The target was an Imm51 family immunity protein from Actinomycetes, or possibly one domain of it.

Target sequence: MVDQNALAPFVLIEQETAPGTFELVLYDGDMEEVEDTFHALNAEGHGHGWEGLAQSVVKAQMPEISNHLHFTSEAGTFVVTSNALSALQRLATVLHAAFHRRTLLHELIRNADPDLLPR

Starting minibinder sequence: QSKILEILLAVFEMLENGMSEEEAVKAFEEMAEELADDSDFDDDEIEDIKAFFREEMKIFASLAQ

This is the structural model for those sequences.
Amino acid sequence: MVDQNALAPFVLIEQETAPGTFELVLYDGDMEEVEDTFHALNAEGHGHGWEGLAQSVVKAQMPEISNHLHFTSEAGTFVVTSNALSALQRLATVLHAAFHRRTLLHELIRNADPDLLPR
Amino acid sequence: QSKILEILLAVFEMLENGMSEEEAVKAFEEMAEELADDSDFDDDEIEDIKAFFREEMKIFASLAQ
């Protein structure tokens, strides 16, 4: 069983309606805590912003998991789903690390693909 | 690209390939020292980075089990 608090504030759960499908979620109330880091780089720090960041990081440094990820974020909610739990766990841990270390978050946003990162 | 993220991903790969957590800690602490030698990090910053890697490694290992 996955410790729900290990990835806080990200939530990693198995979908009740689709066993074997997992989702990773971040809500806008929690995204507000690091929004200033996105704004300092002229980027949106909410659901579409986190999605663009995640897609950029996957493309640049974890391309092997890209085909396993399906992003369905909205302005208030970052959401990615996958049938490949290990791929989602790797992404989740990377995003958790960025959330809790501002210098890493800043670096990843600065390096993000500008075509993916909403402004 | 991010050097910190490169080290994290290298550690995750080591764990996925069967390296023990103890061996992985030794490996990433060496990589953190090398990063510090290439940068102007002081001793406190080096220890902060090591603690950060240790915490993220433990989270990843717990998820993989």

All structures and effects on binding were predicted by computation, without any laboratory measurement.

The first variant carried F52->A in helix 3 of the binder, where the phenylalanine lay against the target's A97, R101 and L104. Placed in the starting design, the edit appeared unfavorable to predicted binding. A52 reached only R101, and the binder's S2 lost its hydrogen bond to the target's E107. A methyl group was probably too small to cover the surface under the ring.

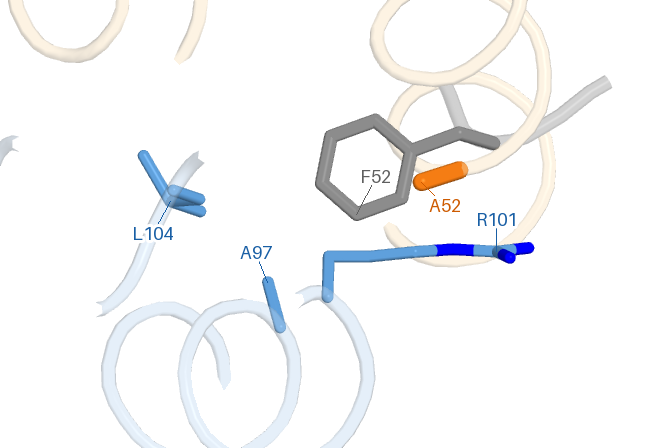
F52->A beside target A97, R101 and L104, with the old side chain in gray, the new one in orange and target residues in blue. Throughout, dashed lines are the polar contacts of just the one model drawn; the text counts only contacts that most of the models share.

Binding was next evaluated for A64->Y, at a helix 3 position with no steady target contact. The edit hurt predicted binding badly. The tyrosine reached the target's S86, while the binder's I4 came away from target L104, changes that did not explain so large a loss.

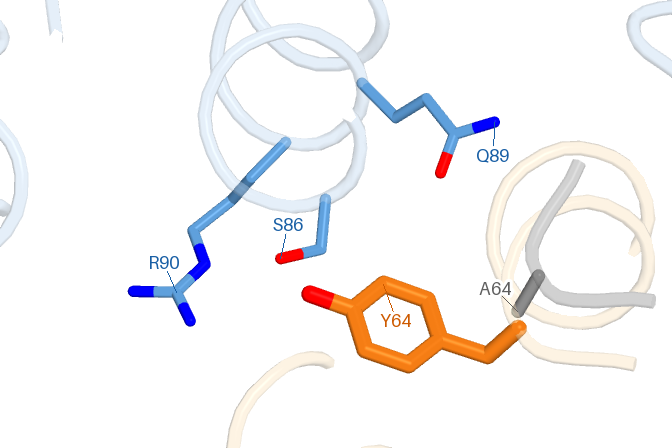
A64->Y with target S86, Q89 and R90.

Q1->S and F12->M were made together. The binder's Q1 only grazed target A60, Q61, E107 and N111, while F12, in helix 1, rested on T93. The pair improved predicted binding and was carried forward. M12 kept the T93 contact, and the binder's L8 and F60 gained contacts with target V94 and Q89, respectively. Flexible methionine may have let the helices settle better than a rigid ring did, but neither edit was tested alone.

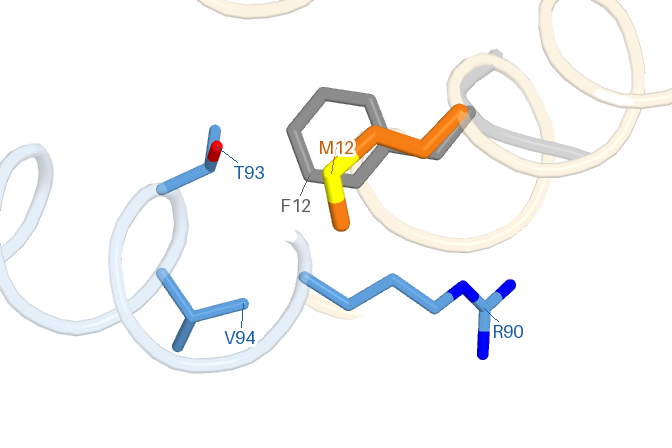
F12->M with target R90, T93 and V94.

L9->F replaced a helix 1 leucine that sat against the target's Q61 and M62. Predicted binding deteriorated sharply relative to the best design so far. F9 kept both partners and added V94, while the binder's I4 lost target L104. The ring may have been too bulky for the site, shifting the helix even as it touched more of the target.

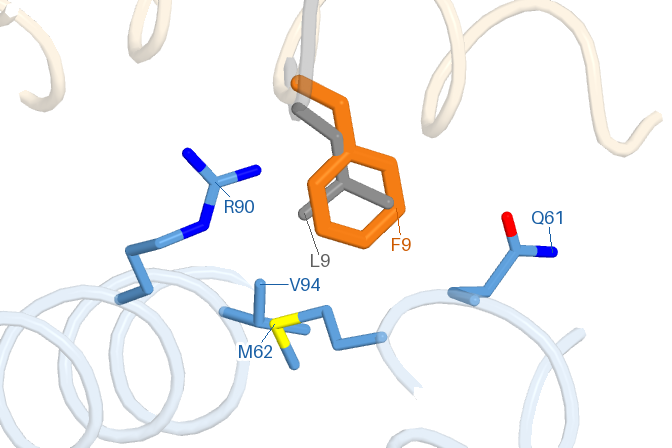
L9->F with target Q61, M62, R90 and V94.

E16->I changed a helix 1 glutamate that lay along the target's R90 and formed a salt bridge with it. The computed verdict was reduced binding. Isoleucine still touched R90 but could not pair with its positive charge, which suggested that nonpolar contact was no substitute for the salt bridge.

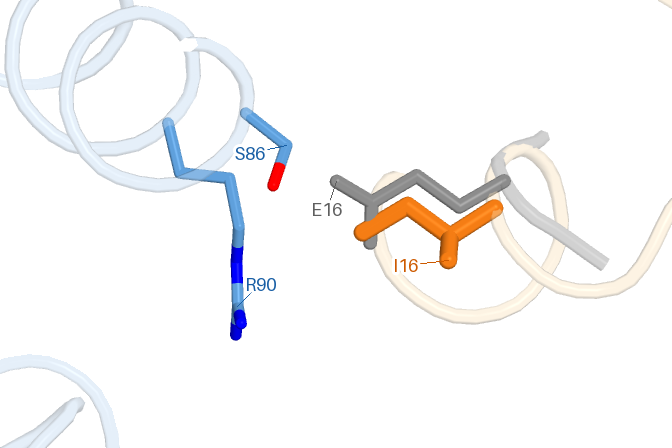
E16->I with target S86 and R90.

E56->V, in helix 3, replaced a glutamate that hydrogen-bonded to the target's H96 and touched A97. Against the best design so far, the predicted advantage went to the variant, and the edit was kept. V56 retained A97 without the hydrogen bond, and the binder's F53 gained contacts with target R101 and L104. A small nonpolar side chain may have suited the alanine surface better than a charged one, which is costly to shield from water.

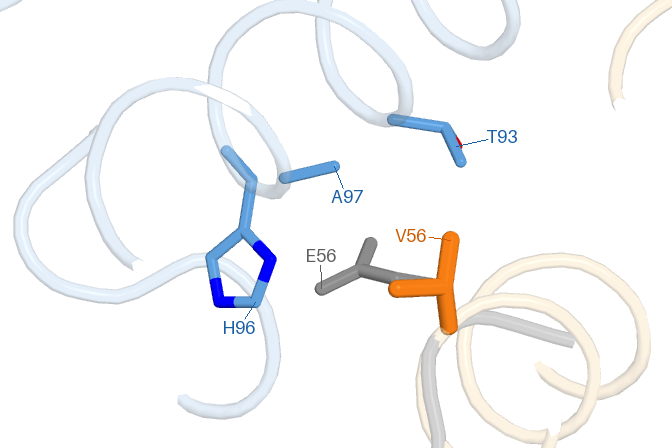
E56->V with target T93, H96 and A97.

The next variant combined S2->N and A64->M. S2, in the binder's N-terminal loop, hydrogen-bonded to target E107 and, through a backbone bond, to Q61, whereas A64 only brushed Q89. The pair seemed inconsequential for predicted binding and was not retained. N2 made only glancing contacts, and M64 still hardly reached Q89. Unless the edits offset each other, the S2 hydrogen bonds were dispensable, and position 64 tolerated a flexible methionine better than it had tyrosine.

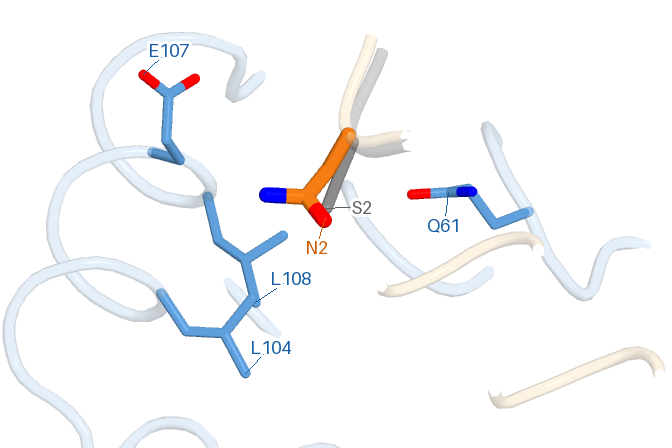
S2->N with target Q61, L104, E107 and L108.

L5->F was evaluated at a helix 1 leucine nestled among the target's Q61, V94 and L108. It hurt predicted binding substantially. F5 kept V94 and L108 but exchanged Q61 for L104, and the binder's S2 switched its hydrogen bond from target E107 to N111. As at position 9, an aromatic ring probably displaced the helix from a site that leucine already filled.

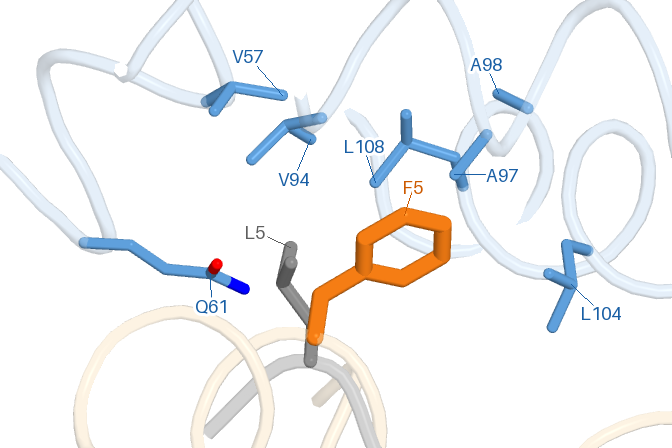
L5->F with target V57, Q61, V94, A97, A98, L104 and L108.

I49->L altered a helix 3 residue that was only just in reach of the target's R101. The edit impaired predicted binding. L49 was equally peripheral, but the binder's nearby F52 and F53 lost contacts with target H100 and R101, respectively. The effect may have been indirect, with the shape of residue 49 helping to position those rings.

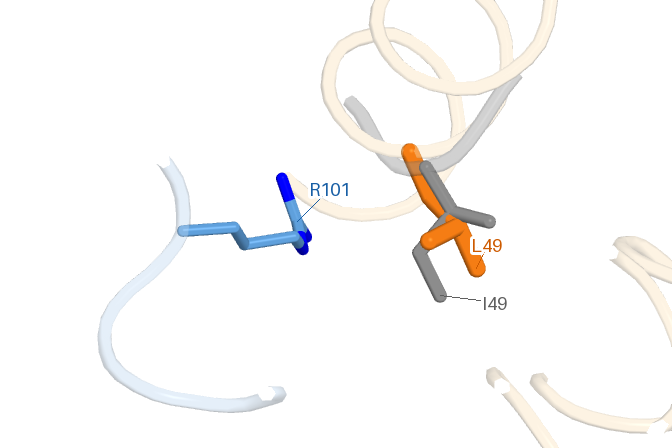
I49->L with target R101.

I4->V and E13->D shortened two helix 1 side chains. I4 had no steady target contact at this stage, and E13 grazed the target's R90. Predicted binding fell far below that of the best design so far. D13 formed a salt bridge with R90 and V4 stayed clear of the target, but the binder's F53 lost target R101 and L104. Both new residues favor helices less than those they replaced, which could have outweighed the added bridge.

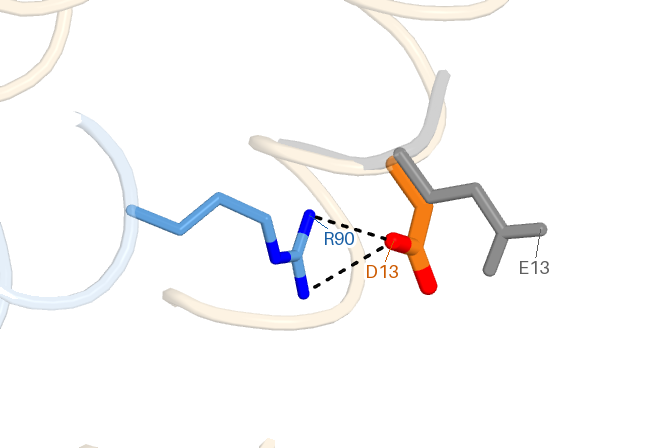
E13->D with target R90.

E13->D was then paired with E29->K, at a helix 2 position with no steady target contact. The computed verdict was greatly reduced binding. K29 made no steady contact either, while D13 again bridged to target R90 and the binder's F53 again lost both partners. The shared aspartate was the likely cause, perhaps because its short side chain reached R90 only by shifting the binder, although it was never tested alone.

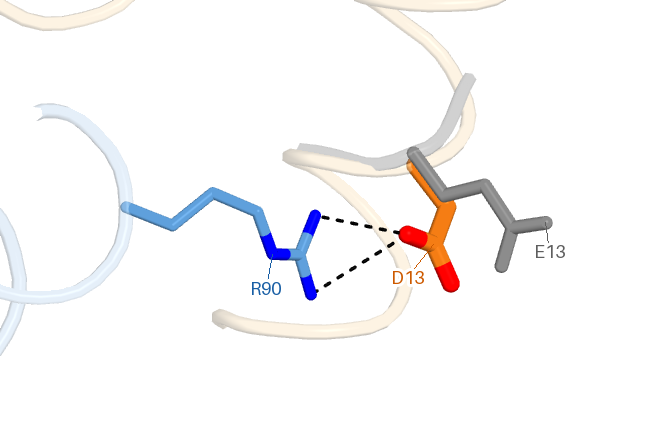
E13->D with target R90.

S1->E was combined with F52->Q. The binder's S1 lightly touched target E107 and N111, and F52 covered A97, H100 and R101. The best design so far held a large predicted advantage over this variant. The complex could not be modelled reliably, so no new contacts could be assigned. Loss of the ring was a plausible cause, given the F52->A result, but a negative charge near target E107 may also have contributed.

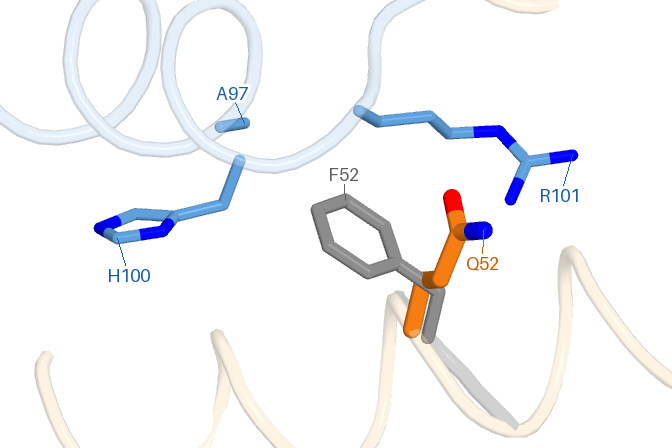
F52->Q with target A97, H100 and R101, the variant being laid onto the earlier design's pose.

M12->Q and E13->W changed adjacent helix 1 residues, the first resting on the target's R90 and T93 and the second at the fringe of R90. Together they appeared highly unfavorable to predicted binding. The binder's placement was again too uncertain to read contacts from. A polar amide at position 12 may have weakened nonpolar packing, or tryptophan may have crowded R90 while removing a nearby negative charge.

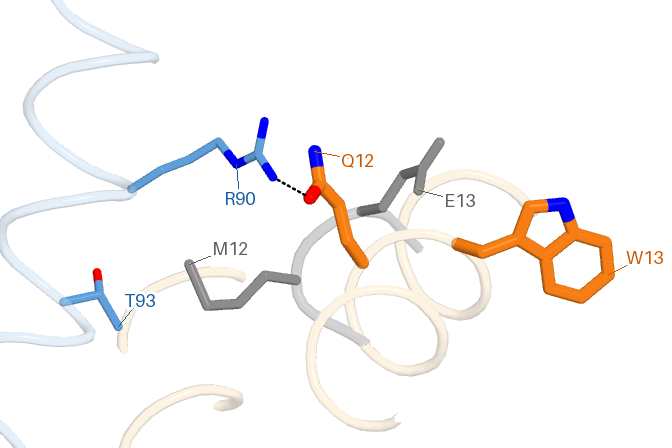
M12->Q and E13->W with target R90 and T93.

Binding was then evaluated for L8->I, at a helix 1 position without steady target contact in the best design so far. The edit helped predicted binding and was carried forward. I8 lightly touched the target's V94, A97 and L104, and the binder's I4 regained L104, although F52 lost target H100 and F53 lost R101. Isoleucine branches closer to the backbone and may have fitted this nonpolar patch better, but the contacts gave only a partial explanation.

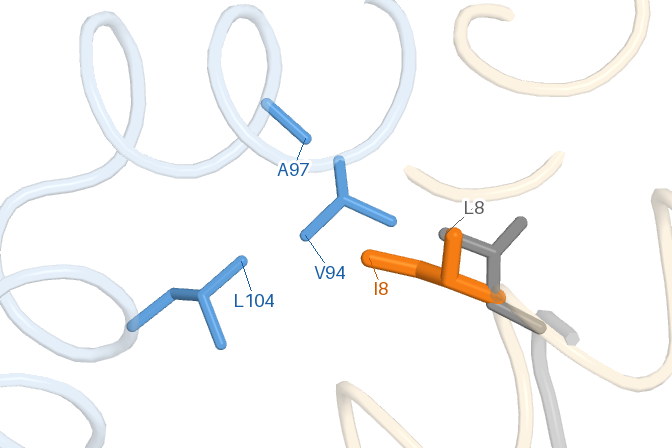
L8->I with target V94, A97 and L104.

M12->L was tested with L63->F. M12 lay on target R90 and T93, while L63, late in helix 3, sat against L7 and Q89 and made a backbone hydrogen bond to Q89. The pair severely impaired predicted binding. F63 reached the target's V2, L7, L12, L85, L88, Q89 and A92, but the hydrogen bond disappeared. The binder's L12 kept only T93, and its F60 lost R90 and T93. The ring may have drawn helix 3 into a different position, though the two edits could not be separated.

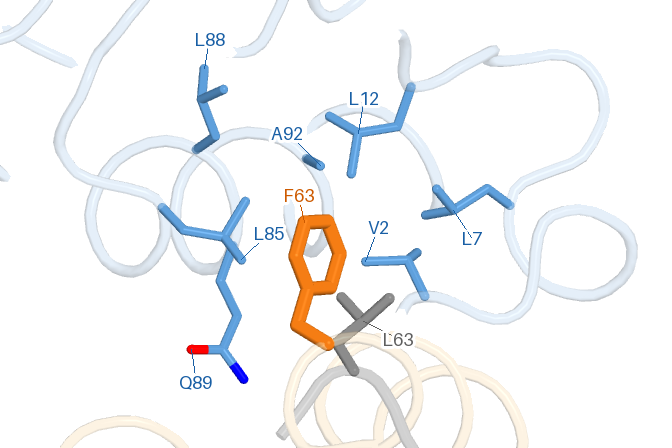
L63->F with target V2, L7, L12, L85, L88, Q89 and A92.

I49->F placed a ring at the helix 3 position where isoleucine skirted the target's R101. Predicted binding declined relative to the best design so far. F49 came no closer to engaging R101, and the only contact lost was the binder's S2 against target E107, which did little to explain the result. Since leucine had also fared worse, isoleucine may have mattered for the binder's own packing.

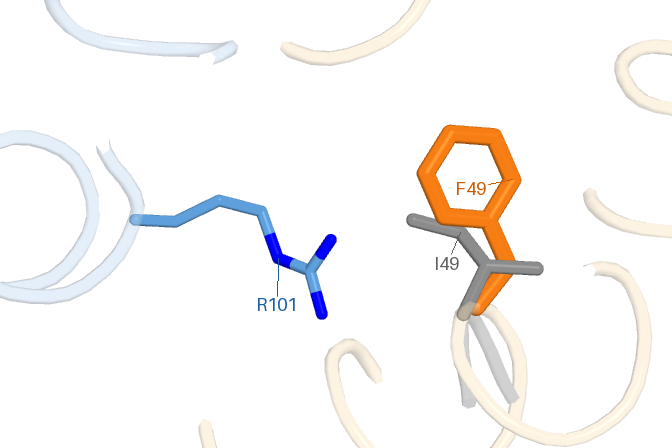
I49->F with target R101.

The best design overall carried Q1->S, L8->I, F12->M and E56->V. Its modelled interface was confident, and its predicted binding was far better than that of the starting design.

Final sequence: SSKILEIILAVMEMLENGMSEEEAVKAFEEMAEELADDSDFDDDEIEDIKAFFREVMKIFASLAQ

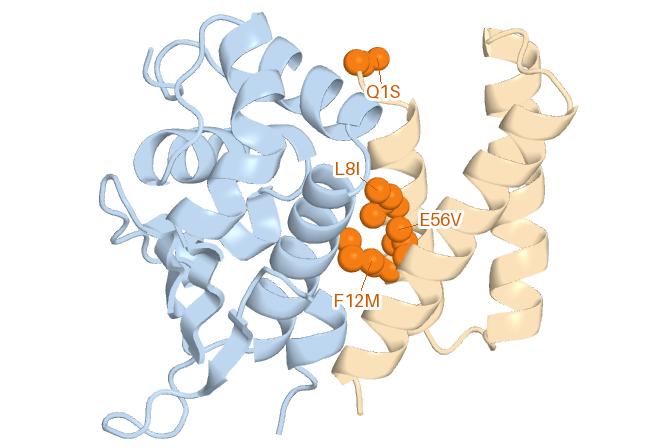
The final complex, with the target in pale blue, the binder in pale orange and the side chains that differ from the start as orange spheres.

The predictions favored a nonpolar face on binder helices 1 and 3, flanked by acidic residues. On helix 1, they preferred leucine to phenylalanine at position 5, against target Q61, V94 and L108, and at position 9, against Q61 and M62. Isoleucine suited position 8, and the best design also had I4 on target L104 and methionine at position 12 on R90 and T93. On helix 3, the predictions favored a large ring at position 52, over target A97 and R101, valine over glutamate at 56, and isoleucine at 49. The binder's F60, never varied, covered target Q89, R90 and T93, and L63 lay against L7 and Q89. The binder's E16 and D48 formed salt bridges with target R90 and R101, respectively, although only the first was tested.

The predictions disfavored shrinking binder residue 52, removing the charge at 16, and adding aromatic rings at 5, 9, 49 or 64. Aspartate or tryptophan at 13 and phenylalanine at 63 were also suspect, though seen only alongside other edits. Extra contacts or an extra salt bridge did not by themselves improve predicted binding, which appeared to depend more on side chains that fitted without disturbing the rest of the interface.